The starting design is a 65-residue minibinder with three helices, modelled against a DarT domain-containing protein from Nitrobacteraceae.

Target: MNLDVFLAKVRASKQFNYFYHFTDKANLASIRERGILSTSELRRLGIFDKVRTGGDANSLQSDIQTGTDKYVCLCFTNNHPMSFRASERGIDPVYLSINPEIIKLPGVMITNAASNQGGVVKQAAEIALDELHLDPIYSWIDWTHHPEARDHRILAEKYEVLVPKNVAVGYIVAGL

Starting binder: MSDEQERRAREILREFIEANREILESGTREELKELKEKMYDFLERNPDIVQLFKPVFKRVLKLLK

Folding the sequences together gives this model.
């Protein structure tokens, strides 16, 4: 899918007009100063221990093994119940709204599932967008009467946009 | 969200709250733990309700502390 065609679909959406980054409110001061950094960048700068990453040791190791640690991970929706599970672990959750134009940056990848799982392929955005089923994100239907469409929506909420190294503050539209 | 989508989401939320009102008002710790698991199942089946559900979920977590 041409990126401008995709961006037109996002702008026309009545619900999801951005990409979304899930984080702890405690990180917002660092994000205002430095932008959103990948865990690889946090380690390179010696500040990994000063941010709340929200992942356990197994998840962080999976990020390294899959190369996901080199990216900032964004979602297509802000409706994921992950924030509720994070609250149980003592995280103070917030979603940041990210300008979808970020998809045009060099090296942006997309996955059709959580990128730190084995077997999940990172693809260039134009290729991935031809293969993804985006209608469950950008069109609404009463899910209680359409369980197959609902299942597709649940899968689509796991899609990730992977931005190399960092998301600059200028791409953060809301939530700071 | 469209007006229709929001109206439907609020209806679904109201039905859930009414069905569990006694547990939310006076439930035992064990009943609240079971309700919490029921909430995760409910959120999975109703993908557009998550933001509206946030206050109810936070209340249950606070009661369990």
């Amino acid at each position: 899918m041409n990126l401008d065609v995709f961006l037109a679909k996002v702008r026309a959406s009545k619900q999801f007009n951005y990409f979304y980054h899930f984080t702890d409110k405690a990180n917002l001061a660092s994000i205002r100063e430095r932008g959103i950094l990948s865990t690889s960048e946090l380690r390179r700068l010696g500040i990994f221990d000063k941010v709340r990453t929200g992942g356990d040791a197994n998840s962080l190791q999976s990020d390294i093994q899959t190369g996901t640690d080199k990216y900032v991970c964004l979602c297509f929706t802000n409706n994921h119940p992950m924030s509720f599970r994070a609250s149980e672990r003592g995280i103070d959750p917030v979603y940041l709204s990210i300008n979808p134009e970020i998809i045009k940056l060099p090296g942006v990848m997309i996955t059709n599932a959580a990128s730190n799982q084995g077997g999940v392929v990172k693809q260039a955005a134009e290729i991935a967008l031809d293969e993804l089923h985006l209608d469950p994100i950008y069109s609404w239907i009463d899910w209680t009467h359409h369980p197959e469409a609902r299942d597709h929506r649940i899968l689509a909420e796991k899609y990730e946009v992977l931005v190399p190294k960092n998301v600059a503050v200028g791409y953060i539209v809301a939530g700071l | 969200m469209s007006d229709e989508q929001e109206r439907r989401a609020r209806e679904i939320l109201r039905e859930f709250i009414e069905a569990n009102r006694e547990i939310l008002e006076s439930g035992t710790r064990e009943e609240l733990k079971e309700l919490k698991e029921k909430m995760y199942d409910f959120l999975e089946r109703n993908p557009d309700i998550v933001q509206l559900f946030k206050p109810v979920f936070k209340r249950v977590l606070k009661l369990l502390k």

The binder's first helix lies against the target's Trp140, and its second and third helices flank the target's Phe84. In the loop between those two, Asp48 reaches a polar patch around the target's Arg153. All structures and effects described here come from computation, and none has been measured.

## Positions 36 and 44

Would tyrosine in place of Lys36, with valine in place of Glu44, mature affinity? No, predicted affinity erodes sharply. Lys36 forms a salt bridge with the target's Glu88, which neutral tyrosine cannot keep, while Glu44 only grazes the target's Ile154. The lost charge pair may matter, but no reliable pose emerges to confirm it.

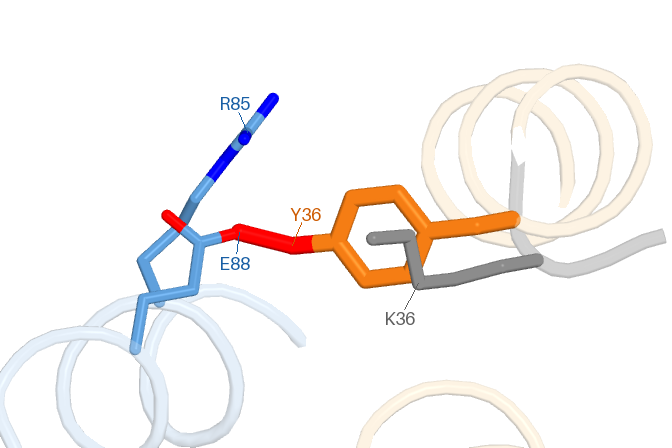
Tyrosine in place of Lys36 near the target's Arg85 and Glu88, with the old side chain gray, the new one orange and target residues blue. In every panel, a dashed line is a polar contact in that particular model; only those that persist from model to model count as bonds in the text.

## Positions 4, 44 and 50

How would you describe the impact of asparagine in place of Glu4, aspartate in place of Glu44 and phenylalanine in place of Val50? Strongly negative, most likely. Glu4 rests on the target's Trp140, and Val50 on its Asn79 and Phe84. A ring may overfill the valine's space, though the candidate's placement is uncertain.

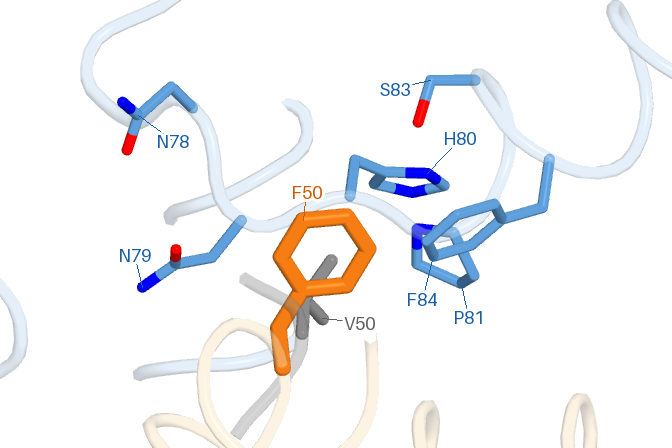
Phenylalanine in place of Val50, by the target's Asn79 and Phe84.

## Positions 2, 50 and 53

Is binding lost with glutamine in place of Ser2, leucine in place of Val50 and valine in place of Phe53? Yes, predicted binding declines steeply, with no dependable pose. Ser2 is peripheral, but Val50 and Phe53 both contact the target's Phe84. Enlarging one and shrinking the other could spoil that hydrophobic fit.

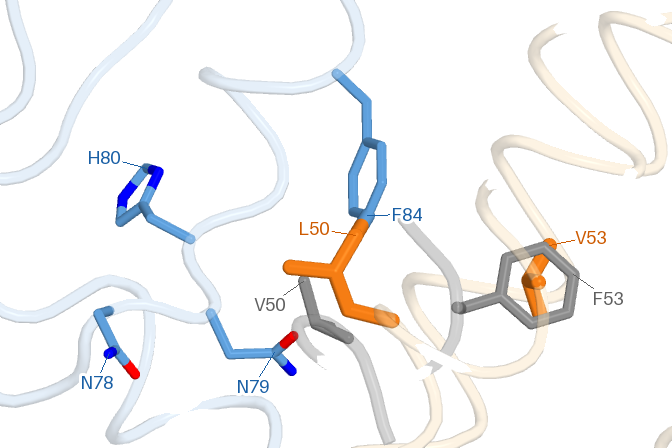
Leucine in place of Val50 and valine in place of Phe53, near the target's Asn79 and Phe84.

## Positions 45, 48 and 61

True or false: aspartate in place of Arg45, glutamate in place of Asp48 and lysine in place of Leu61 strengthen binding. False; predicted binding gets weaker. Asp48 hydrogen-bonds to the target's Gln15, Asn79, Trp140 and Trp143 and pairs with its Arg153. Glutamate keeps the charge but may overshoot these partners. The pose is unresolved, and the other replacements, which both alter charge, could contribute.

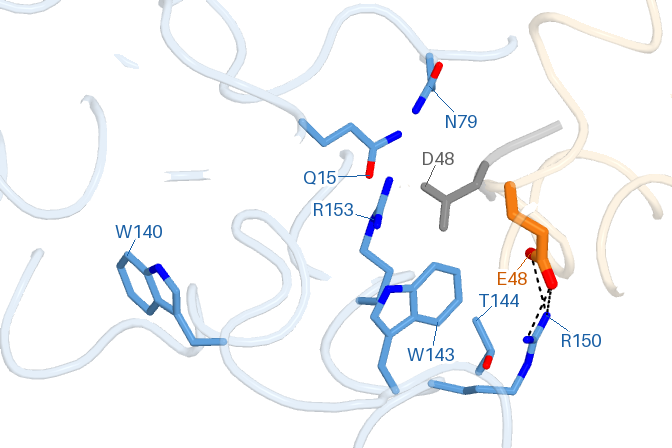
Glutamate in place of Asp48, among the target's Asn79, Trp143 and Arg153.

## Positions 1 and 50

Would threonine in place of Met1, with histidine in place of Val50, count as affinity-maturing? No, a large loss is predicted. Met1 lies against the target's Gln15. Histidine brings a polar ring to the valine's spot beside the target's Phe84, a plausible misfit, although no trustworthy pose is found.

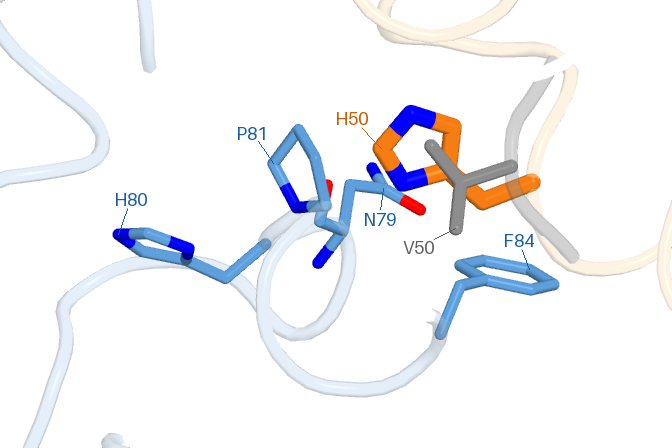
Histidine in place of Val50, near the target's Asn79 and Phe84.

## Positions 45, 51 and 57

What is the impact of glutamine in place of Arg45, asparagine in place of Gln51 and tyrosine in place of Phe57? Positive, most likely. Tyr57 keeps a ring on the target's Phe84, and its hydroxyl allows a new hydrogen bond to the target's Glu88. That may help, though it is not tested alone. Gln45 stays marginal, and Asn51 gives up a hydrogen bond to the target's Asn78 backbone. All three replacements are carried forward.

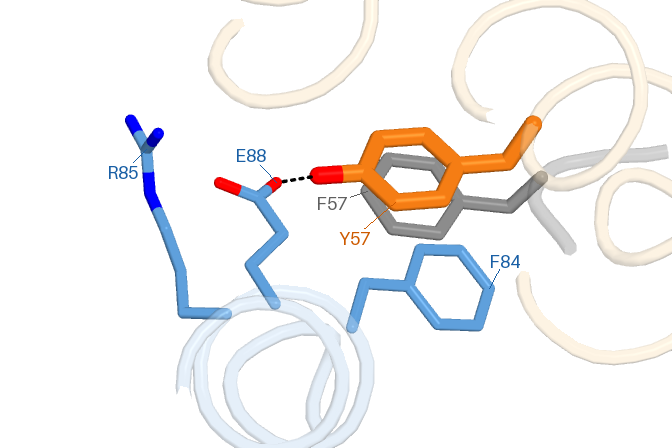
Tyrosine in place of Phe57, beside the target's Phe84 and Glu88.

## Positions 8, 51 and 58

Is binding lost with phenylalanine in place of Arg8, glutamine in place of Asn51 and methionine in place of Lys58? Yes, modelled binding declines. Phe8 still lies on the target's Trp140 and Asp142 but lacks arginine's salt bridge to Asp142 and hydrogen bond to the target's Thr144, perhaps with too little in return. Positions 51 and 58 make no lasting contact before or after.

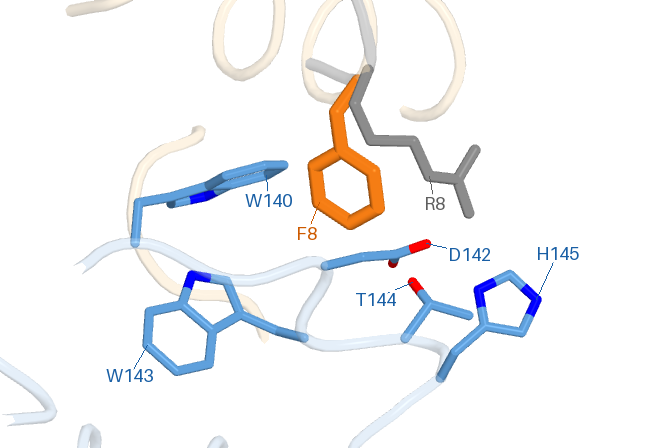
Phenylalanine in place of Arg8, by the target's Trp140, Asp142 and Thr144.

## Positions 4, 46 and 48

True or false: threonine in place of Glu4, glutamine in place of Asn46 and glutamate in place of Asp48 tighten binding. False; predicted binding is far weaker, and the pose is uncertain. Asn46 only brushes the target's Thr144. The extra carbon at 48 may again misplace the carboxylate, while threonine could lose Glu4's contact with the target's Trp140.

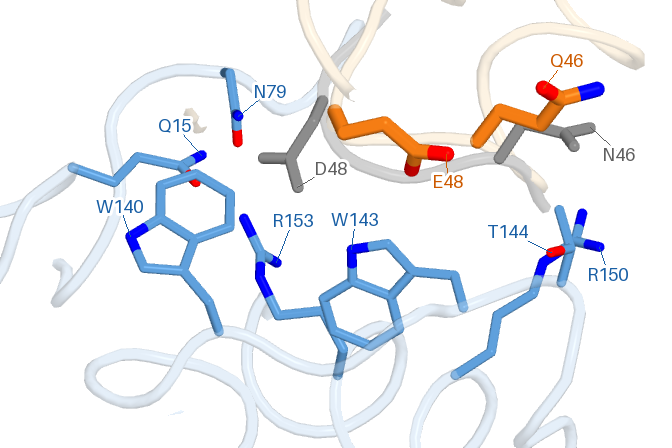
Glutamate in place of Asp48 and glutamine in place of Asn46, near the target's Thr144 and Arg153.

## Positions 5, 50 and 57

Would glutamate in place of Gln5, leucine in place of Val50 and leucine in place of Tyr57 mature affinity? No, computed affinity falls a long way. Gln5 hydrogen-bonds to the target's Gln15, and glutamate cannot serve as a donor. Position 50 grows again, and 57 loses its ring and hydroxyl. Without a credible pose, these causes cannot be separated.

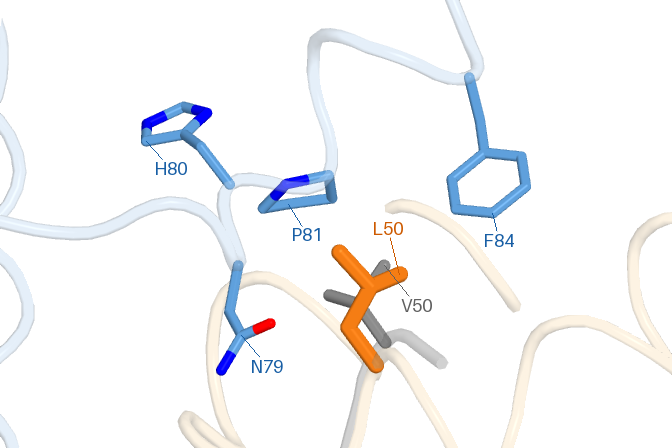
Leucine in place of Val50, near the target's Asn79, Pro81 and Phe84.

## Positions 4, 5 and 8

How do arginine in place of Glu4, leucine in place of Gln5 and glutamate in place of Arg8 affect binding? Very negatively, most likely. All three original residues touch the target's Trp140. Glu8 would bring like charge toward the target's Asp142, and Leu5 cannot hydrogen-bond through its side chain, but no firm pose shows what happens.

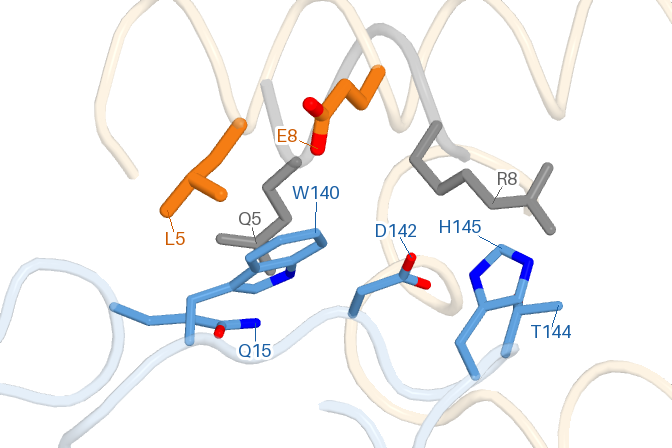
Glutamate in place of Arg8 and leucine in place of Gln5, by the target's Gln15, Trp140 and Asp142.

## Positions 5 and 37

Is binding lost with leucine in place of Gln5 and asparagine in place of Glu37? Yes, predicted binding drops heavily, leaving the placement in doubt. Glu37 has no steady partner in the best design so far, so suspicion falls on losing Gln5's hydrogen bond to the target's Gln15.

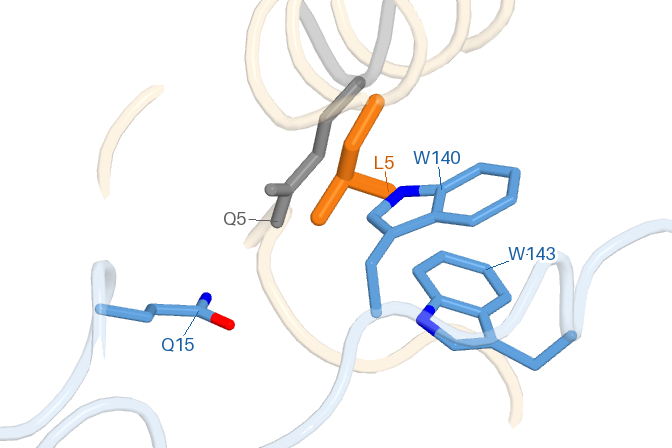
Leucine in place of Gln5, beside the target's Gln15 and Trp140.

## Positions 8 and 54

True or false: tyrosine in place of Arg8, with arginine in place of Lys54, strengthens binding. True, predicted binding improves. Tyr8 gives up the bonds to the target's Asp142 and Thr144 but meets both Trp140 and Trp143, which the earlier phenylalanine did not. That aromatic packing may compensate. Arg54 stays on the target's Phe84, and Asp48 regains a hydrogen bond to Trp140. Both replacements are kept, with the credit undivided.

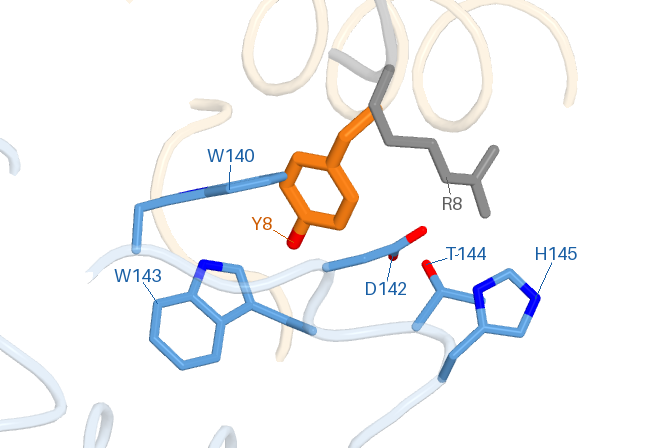
Tyrosine in place of Arg8, by the target's Trp140 and Trp143.

## Positions 50 and 54

Would alanine in place of Val50, with phenylalanine in place of Arg54, be an affinity-maturing change? No, predicted affinity stays about flat. Both touch the target's Phe84, but Ala50 loses valine's contacts with the target's Asn79 and Pro81. Glu44 gains a salt bridge to the target's Lys158, while Tyr57 loses its bond to Glu88. These shifts may cancel, and the pair is not adopted here.

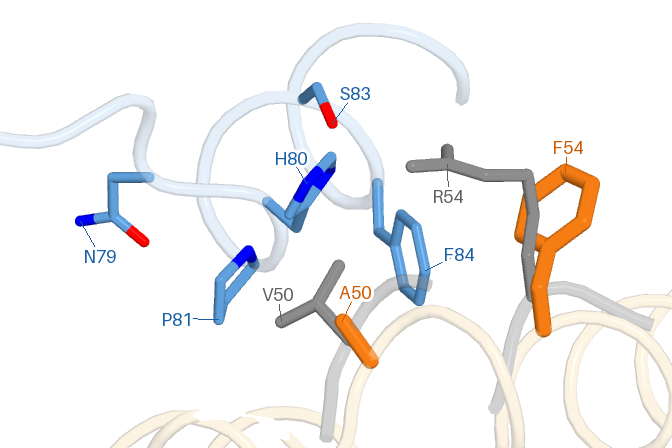
Alanine in place of Val50 and phenylalanine in place of Arg54, near the target's Pro81 and Phe84.

## Positions 43, 50 and 54

How would you describe the impact of alanine in place of both Leu43 and Val50, with phenylalanine in place of Arg54? Positive, most likely. Only Ala43 differs from the previous candidate, so it makes the difference in this setting. It still touches the target's Pro81 and Phe84, and its smaller size may let the helices settle closer.

Ala50 now contacts the target's His80, Pro81 and Phe84, with a backbone hydrogen bond to Asn79. Phe54 spreads across the target's Ser83, Phe84, Ser87 and Pro93. Although Tyr40 loses its hydrogen bond to the target's Glu88, this becomes the best design so far.

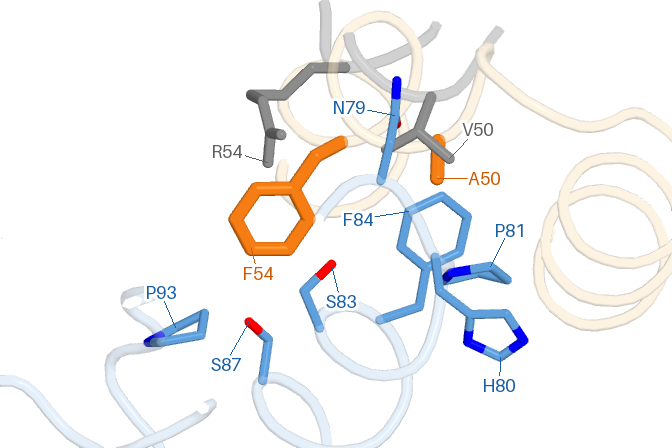
Alanine in place of Val50 and phenylalanine in place of Arg54, with the target's Asn79, Phe84 and Pro93.

## Positions 47 and 50

Is binding lost with glycine in place of Pro47 and phenylalanine in place of Ala50? Yes, a steep decline is predicted. Pro47 nestles against the target's Trp143, Arg150 and Arg153. Glycine removes that ring and may loosen the loop, while Phe50 probably crowds a close fit. No convincing pose distinguishes the two.

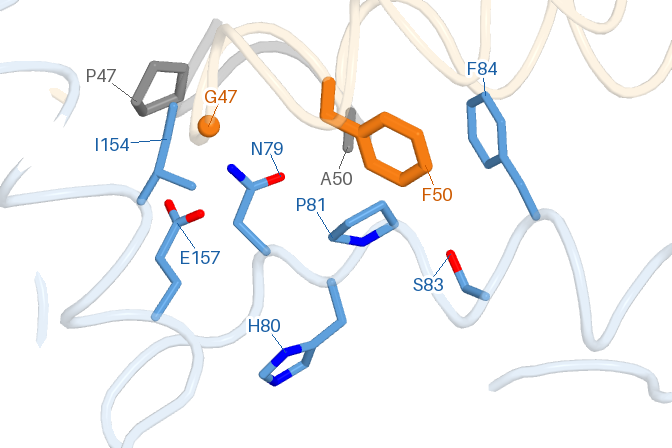
Phenylalanine in place of Ala50 and glycine in place of Pro47, near the target's Pro81, Phe84 and Ile154.

## Positions 36, 50 and 61

True or false: tryptophan in place of Lys36, threonine in place of Ala50 and serine in place of Leu61 improve binding. False; computed binding is much weaker, with no settled pose. The salt bridge to the target's Glu88 cannot survive, serine offers less surface to its Ser87 and Glu88, and branched threonine may be too wide.

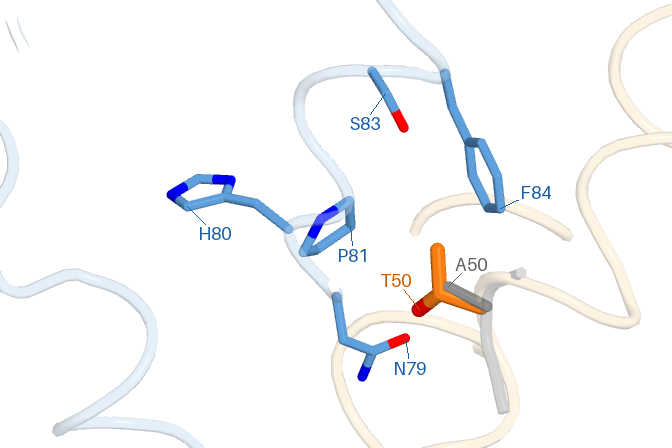
Threonine in place of Ala50, by the target's Asn79, Pro81 and Phe84.

## Positions 8, 36 and 50

Would leucine in place of Tyr8, proline in place of Lys36 and asparagine in place of Ala50 mature affinity? No, predicted affinity erodes severely. The binder adopts a different pose: Leu8 has no steady contact, Pro36 lies by the target's Thr144, and Asn50 moves to its Trp140, Ile141 and Trp143. Proline may distort the second helix, and the new hydrogen bonds apparently do not repay the lost interface.

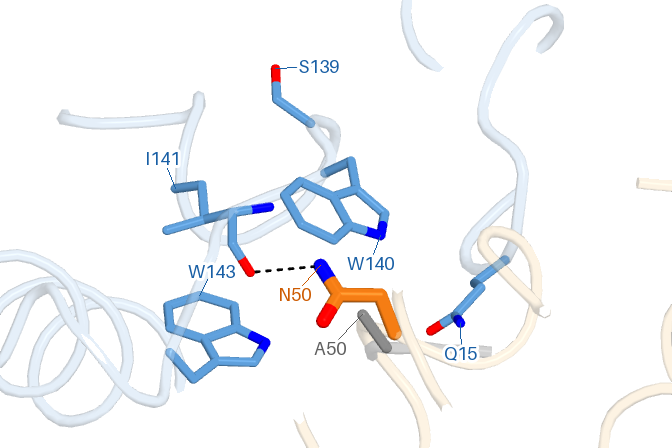
Asparagine in place of Ala50 near the target's Trp140, Ile141 and Trp143, with the old binder laid onto the new pose.

## What the predictions favor

The best design overall carries Tyr8, Ala43, Gln45, Ala50, Asn51, Phe54 and Tyr57. It has a confidently modelled interface and is predicted to bind far better than the start.

Final binder: MSDEQERYAREILREFIEANREILESGTREELKELKEKMYDFAEQNPDIANLFFPVYKRVLKLLK

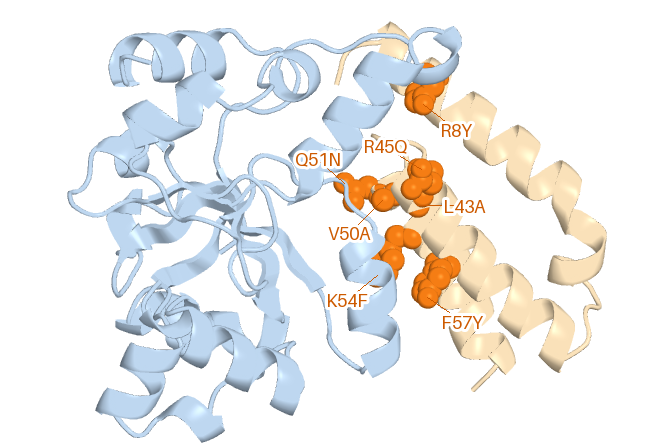
The final complex, target pale blue and binder pale orange, with side chains that differ from the start as orange spheres.

Around the target's Phe84, the predictions favor small side chains at binder positions 43 and 50, surrounded by aromatic rings at 40, 54 and 57. The target's Trp140 and Trp143 suit tyrosine at 8, with glutamine at 5 bonding to its Gln15. In the binder's loop, they favor keeping Pro47 and the short acid Asp48, with Asn51 nearby now bonding to the target's Asn78 and Asn79. Complementary charges complete the interface: binder Lys36, Glu37 and Glu44 pair with target Glu88, Arg85 and Lys158, respectively.

The predictions disfavor anything larger than valine at 50, glutamate at 48, and replacing Gln5 or Lys36. Each of these comes with other replacements, so the warnings rest on recurring patterns.